Q: The target is DNA-directed RNA polymerase subunit beta from Nocardia, possibly just one domain of it.

Target sequence: MAARHSFLTYRETYGFPVTLTGRQVVLQVGTVGVVTMPEPVGSVVQNLLQPAQLAGPVFADPKAGRWVFLVDGVPGISPAQQVILGEVGVRIPARAEEIALPLLSESGTGPGDERRWLWPPGYELPQPGAFLAEVLGAARRFDLRERVRALSW

Starting minibinder sequence: SEELRKLAESLVEFFGRILDEADRNGISDPPGFIETLVKELRKRPDVQKNPDFFEKIYPVFLEQYAKSQ

The two are predicted to dock like this:
Amino acid sequence: MAARHSFLTYRETYGFPVTLTGRQVVLQVGTVGVVTMPEPVGSVVQNLLQPAQLAGPVFADPKAGRWVFLVDGVPGISPAQQVILGEVGVRIPARAEEIALPLLSESGTGPGDERRWLWPPGYELPQPGAFLAEVLGAARRFDLRERVRALSW
Amino acid sequence: SEELRKLAESLVEFFGRILDEADRNGISDPPGFIETLVKELRKRPDVQKNPDFFEKIYPVFLEQYAKSQ
């Protein structure tokens, strides 16, 4: 069964704190942290993360229109940082929140609205502080660009 | 226009770096820092070619700077 296979692989091969809930594999946020954002923001962020050697596992959630990034712990954020992240739709789930993971299939076939890895779970989890710094920089630039574009003639 | 788009991108990156630095080191700028910064930006040749455009967009940057406090 695909869900049971995925659960065992996530737990045994990748060491992710997961539970099997019906036909879903659910990550417990904590030792593995999560940062989510709208797809357009995620695309920009990922392009900045790669040269900084902070690119890690990322999956798409097409139904939500979001990309989901995994990091090595829950990033701490200040209220000022939360304002900037909120302006562009970046969200950092709290400890004990649950995040549904993609099912691992041999072919990757299925409806186009299923969760799927864009960068696989075998990638090293980036350090949350350094990851957050890149995300904040990208978020600021994205927000500034959008605001300036709205004013352009 | 391509000229205005390039100016906008240059200013976004300029202010982005200021905001990155403020976030890393905390906000402890001298009084009048931002006003001085804007005055220096007005001296740039590309800004002087498009002064009305610059005057329209720099408040966006100031607003984001205030939010980073």

A: All the structures and outcomes here are computed predictions, and none has been tested by experiment.

Q: Which direction does predicted affinity for the target move with V12E, in the binder's first helix?

A: Sharply downward. V12 nestles against the target's L144 and the side chains of R141 and R145, while the mutant cannot be placed on the target with any confidence. Glutamate might seem a good match for two arginines, but this spot probably needs a nonpolar group against the leucine and the arginines' hydrocarbon stems. The starting design stays.

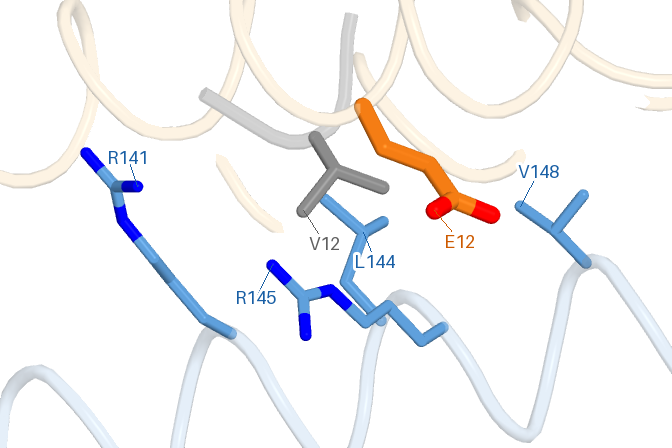
V12E beside the target's R141, L144, R145 and V148, with the old side chain in gray, the new one in orange and target residues in blue. Dashes in these pictures mark polar contacts in a single prediction; the discussion ignores those that don't recur across predictions.

Q: True or false: A8P, a turn earlier in that helix, weakens predicted binding.

A: True, and by a lot. A8 only grazes the target's V148, yet with proline there is no reliable binding pose. Proline lacks the backbone hydrogen a helix needs for its hydrogen bonds, so it likely distorts the helix that presents V12. The swap is dropped.

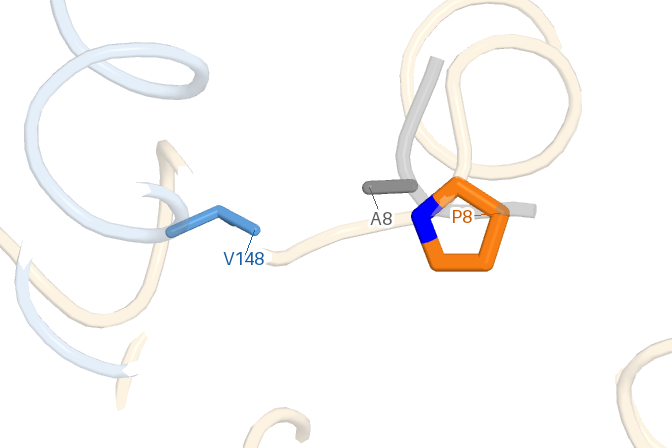
A8P near the target's V148, with the mutant laid onto the earlier design's pose.

Q: What does V12I, together with K67R in the fourth helix, do to binding?

A: It strengthens predicted binding. I12 keeps valine's contacts with the target's R141, L144 and R145, and its extra carbon reaches V148. R67 preserves lysine's salt bridge to the target's E87, still sits near the like-charged R147, and gives up a contact with V83. Fuller nonpolar packing is a plausible reason for the gain, but neither swap is tested alone. Both carry forward in the best design so far.

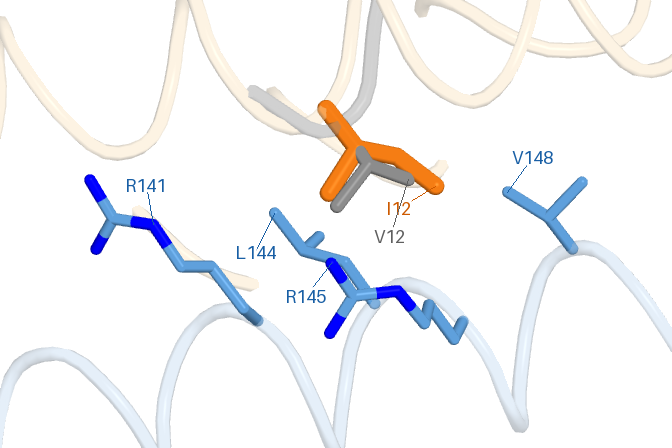
V12I with the target's R141, L144, R145 and V148.

Q: Which way does affinity move with R5A, near the start of the first helix?

A: Nowhere much, in the prediction. Arginine and alanine both just brush the target's W153, so the long side chain seems to contribute little. The binder's K56 picks up a contact with the target's L151, but the swap is not kept.

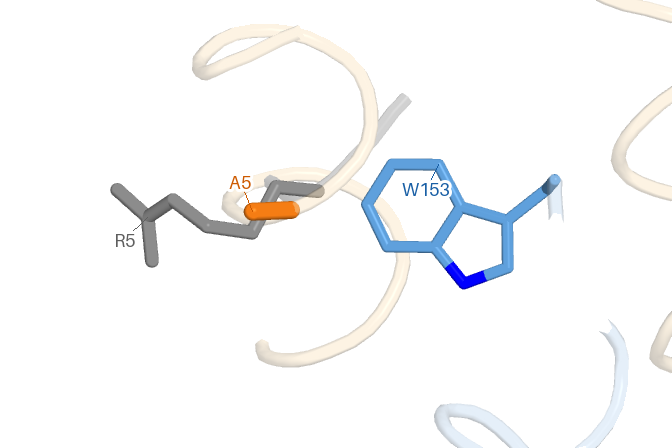
R5A next to the target's W153.

Q: True or false: R17S with L41I makes a weaker binder.

A: False; predicted binding barely shifts. Position 17 only skims the target's R141 before and after, and position 41, in the second helix, makes no lasting target contact either way. Elsewhere, the binder's K56 meets the target's L151, and its D23 stops resting against the target's R140. Neither swap is retained.

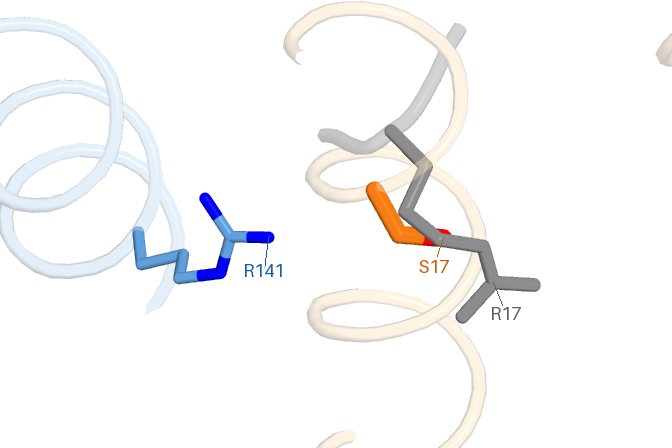
R17S near the target's R141.

Q: What do G16E and R17Q, neighbors in the first helix, do to binding?

A: They weaken predicted binding greatly, leaving no trustworthy pose. Both original residues touch the target's R141 only lightly. Since position 17 has already tolerated serine, suspicion falls on G16E: there may be no room for a side chain where glycine sits. The pair cannot prove that, and both are discarded.

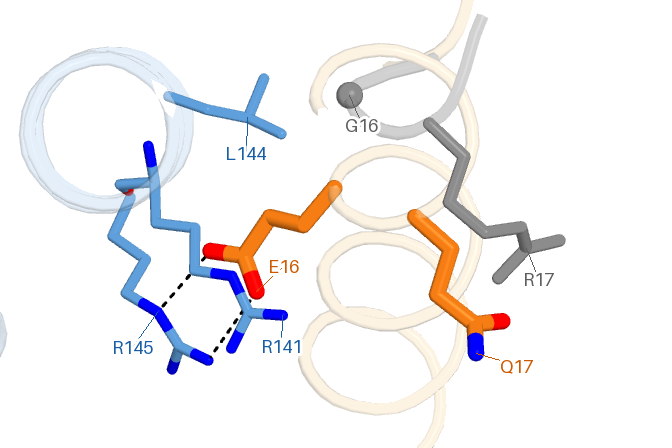
G16E and R17Q with the target's R141, L144 and R145.

Q: Where does affinity go with V60L, in the fourth helix?

A: It is predicted to stay put. V60 lies against the target's R147 and L151, and leucine keeps both while adding V148. The site appears to accept either nonpolar side chain, and the extra contact brings no clear gain. Valine stays.

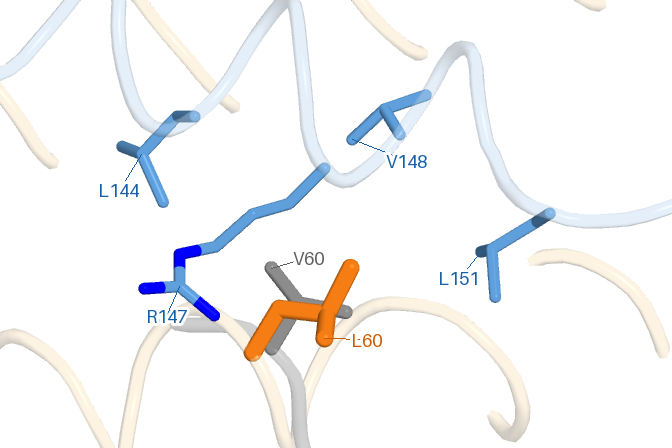
V60L among the target's L144, R147, V148 and L151.

Q: True or false: L19M, in the first helix, weakens binding.

A: False, the mutant is predicted to bind more strongly. Both side chains rest against the target's R140. The binder's F15 gains a contact with the target's L144, while its D20 loses a salt bridge to R140 and its D23 loses packing against that same arginine. Flexible, unbranched methionine may let the helix settle better, though the contacts do not fully explain the gain. M19 joins I12 and R67 in the best design so far.

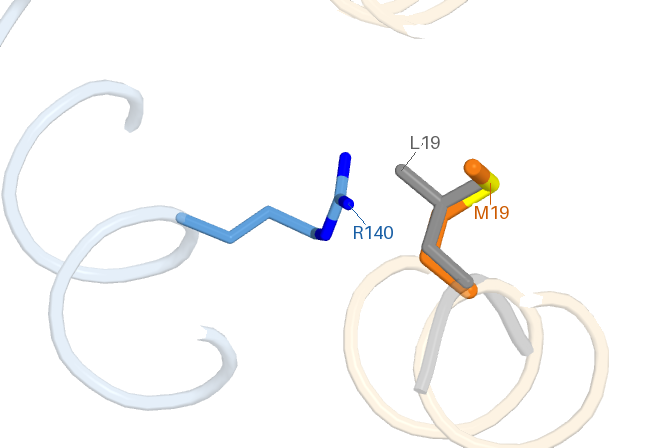
L19M against the target's R140.

Q: What does Q64R, in the fourth helix, do to binding?

A: It weakens predicted binding. Q64 fits against the target's I84, R140 and L144, and hydrogen-bonds to D143 and the backbone of R140. Arginine forms salt bridges with the target's E87 and D143 and still touches L144, but it loses I84 and R140 and brings its positive charge up against R147. The salt bridges apparently cannot make up for glutamine's close, neutral fit, so Q64 stays.

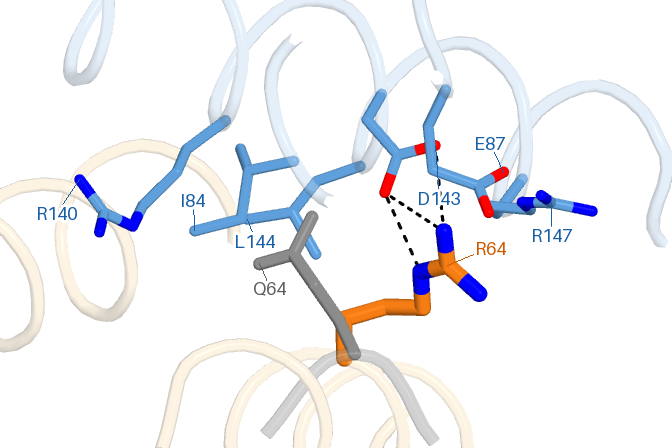
Q64R among the target's I84, E87, R140, D143, L144 and R147.

Q: Which direction does affinity move with R17D and V60L together?

A: Neither up nor down, by the prediction. D17 turns a faint contact with the target's R141 into a salt bridge, and L60 again adds the target's V148. The binder's E13 also pairs with the target's R145, and a backbone hydrogen bond links its G16 to R141, while its I57 loses the target's L151. These changes add up to no clear benefit, and the pair is set aside.

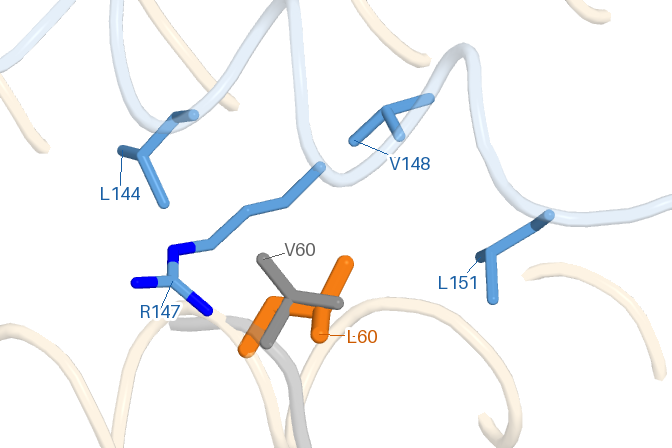
V60L with the target's L144, R147, V148 and L151.

Q: True or false: R17D on its own weakens binding.

A: False; computed binding hardly changes. D17 again pairs with the target's R141, and further salt bridges join the binder's E13 and D20 to the target's R145 and R140, respectively. Such pairs may be worth little at the edge of an interface, where water competes for both charges. R17 stays.

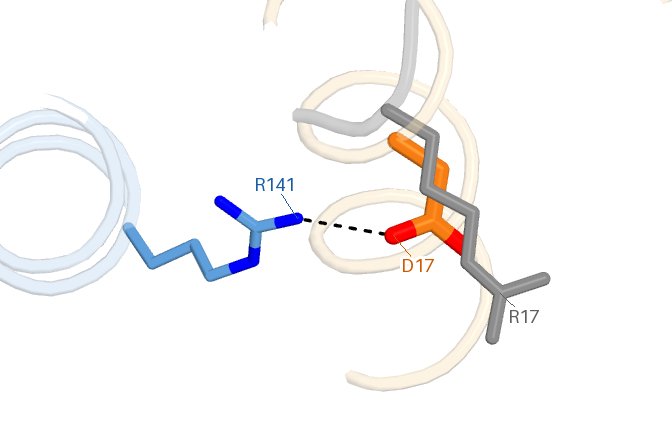
R17D beside the target's R141.

Q: What does R5H do to binding?

A: Nothing notable; predicted binding holds steady. In the best design so far, R5 leans on the target's W153, and histidine does the same. Together with the alanine result, this suggests position 5 is undemanding. The swap is not adopted.

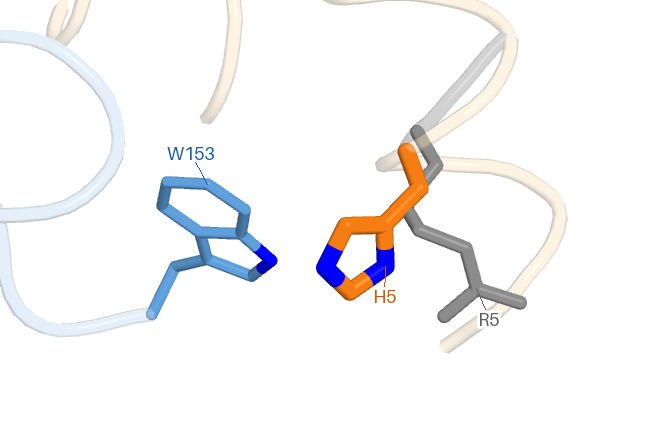
R5H against the target's W153.

Q: Which way does affinity move with Y65V, in the fourth helix?

A: It is expected to stay about level. Neither side chain makes a persistent target contact, which probably explains the tolerance. The binder's S68 trades contact with the target's I84 for a hydrogen bond to R140, and its I12 gains a contact with the target's V148. Y65 remains.

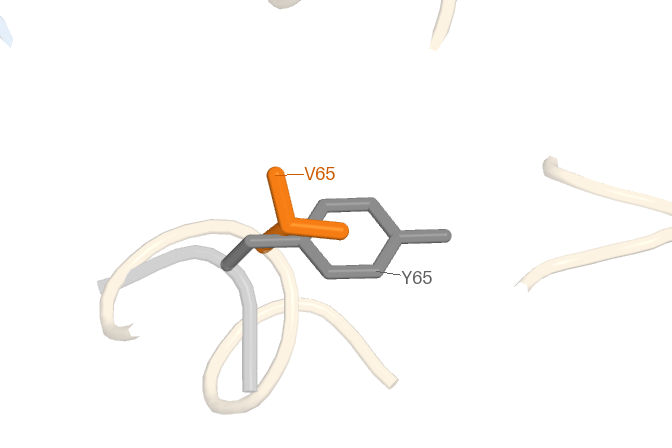
Y65V, with no target residue close enough to be drawn.

Q: True or false: E9N with R67Y makes a weaker binder.

A: True, it is predicted to be weaker. E9 lies along the target's R145 and forms a salt bridge with it, whereas asparagine merely grazes V148. Y67 gives up the salt bridge to the target's E87 and instead rests on V83, I84 and R147. Packing also shifts around the target's W153, which loses the binder's F53 and gains its A8 and I57. Either lost salt bridge could account for the decline, and neither swap is kept.

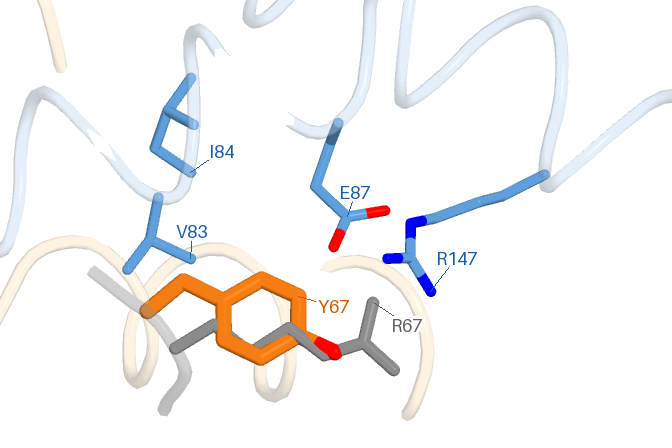
R67Y with the target's V83, I84, E87 and R147.

Q: What do E13W and Q64L do to binding?

A: They weaken predicted binding severely. W13 replaces a salt bridge to the target's R141 with packing against R141 and L48. L64 touches the target's D143, L144 and R147, but cannot make glutamine's hydrogen bonds and loses I84 and R140. Both swaps remove polar pairings, and leaving charged target groups without partners is probably costly. How the loss divides between them is unknown, and both are dropped.

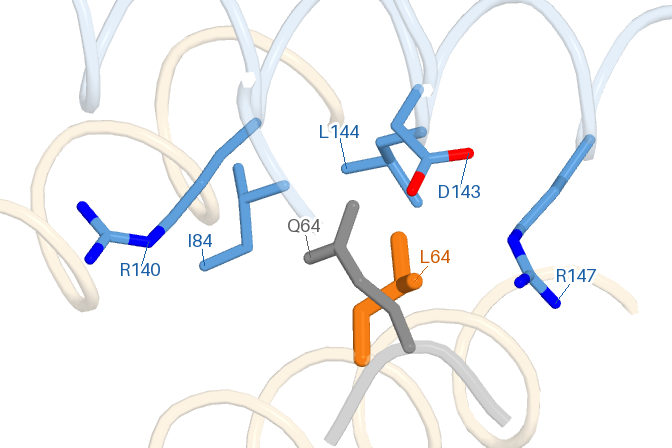
Q64L among the target's I84, R140, D143, L144 and R147.

Q: Where does affinity go with E63Q and R67Y, both in the fourth helix?

A: Downward, in the prediction. Position 63 only brushes the target's R147 with either residue. Y67 again trades the target's E87 for V83, I84 and R147, this time with a hydrogen bond to R147. The packing around the target's W153 shifts as before, and the binder's E9 loses its salt bridge to the target's R145. Tyrosine is common to both weakened pairs, making it the likely cause, though it is never tested alone. Neither swap carries forward.

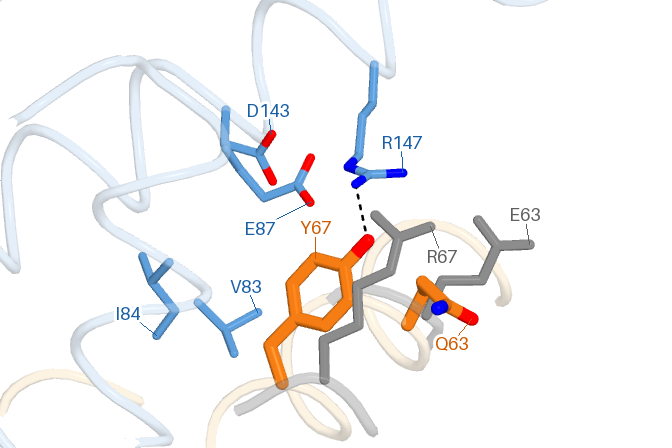
R67Y and E63Q with the target's V83, I84, E87, D143 and R147.

Q: Which design comes out best overall?

A: The one carrying V12I, L19M and K67R, which is predicted to bind better than the start and has a confidently modelled interface.

Final sequence: SEELRKLAESLIEFFGRIMDEADRNGISDPPGFIETLVKELRKRPDVQKNPDFFEKIYPVFLEQYARSQ

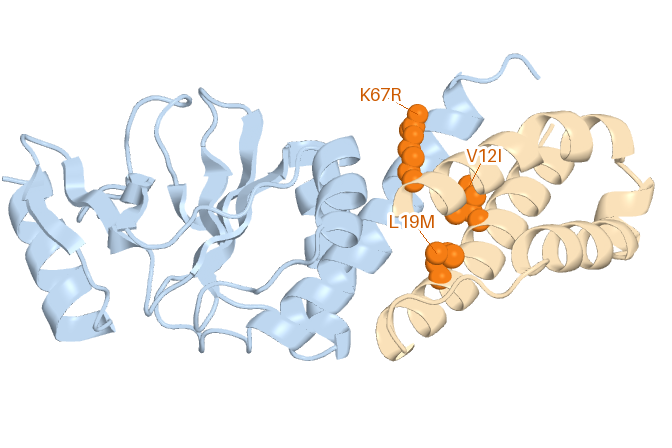
The whole final complex, with the target in pale blue, the binder in pale orange and the side chains that differ from the start as orange spheres.

Q: What does this target want from a binder?

A: The predictions favor two helices that cover the nonpolar strip formed by the target's L144, V148, L151 and W153 and pair with the charges beside it. On the binder's first helix, that means a nonpolar residue such as isoleucine at 12 and methionine at 19, with F15 against the target's L144. The binder's acidic E9, E13, D20 and D23 meet the target's R145, R141 and R140, though their individual worth is untested.

On the fourth helix, F53, I57, F61 and valine or leucine at 60 supply nonpolar packing. Position 64 favors glutamine, with its hydrogen bonds to the target's D143 and R140 backbone, and position 67 appears to want a positive charge for the target's E87.

Binder positions 5, 17, 41 and 65 look tolerant, and extra salt bridges around 17 bring no predicted gain. The predictions argue against proline at 8, a negative charge at 12 and arginine at 64. Less certainly, because these swaps come in pairs, they also argue against replacing G16 with a larger residue or trading the polar partners at 9, 13, 64 and 67 for side chains that cannot make the same pairings.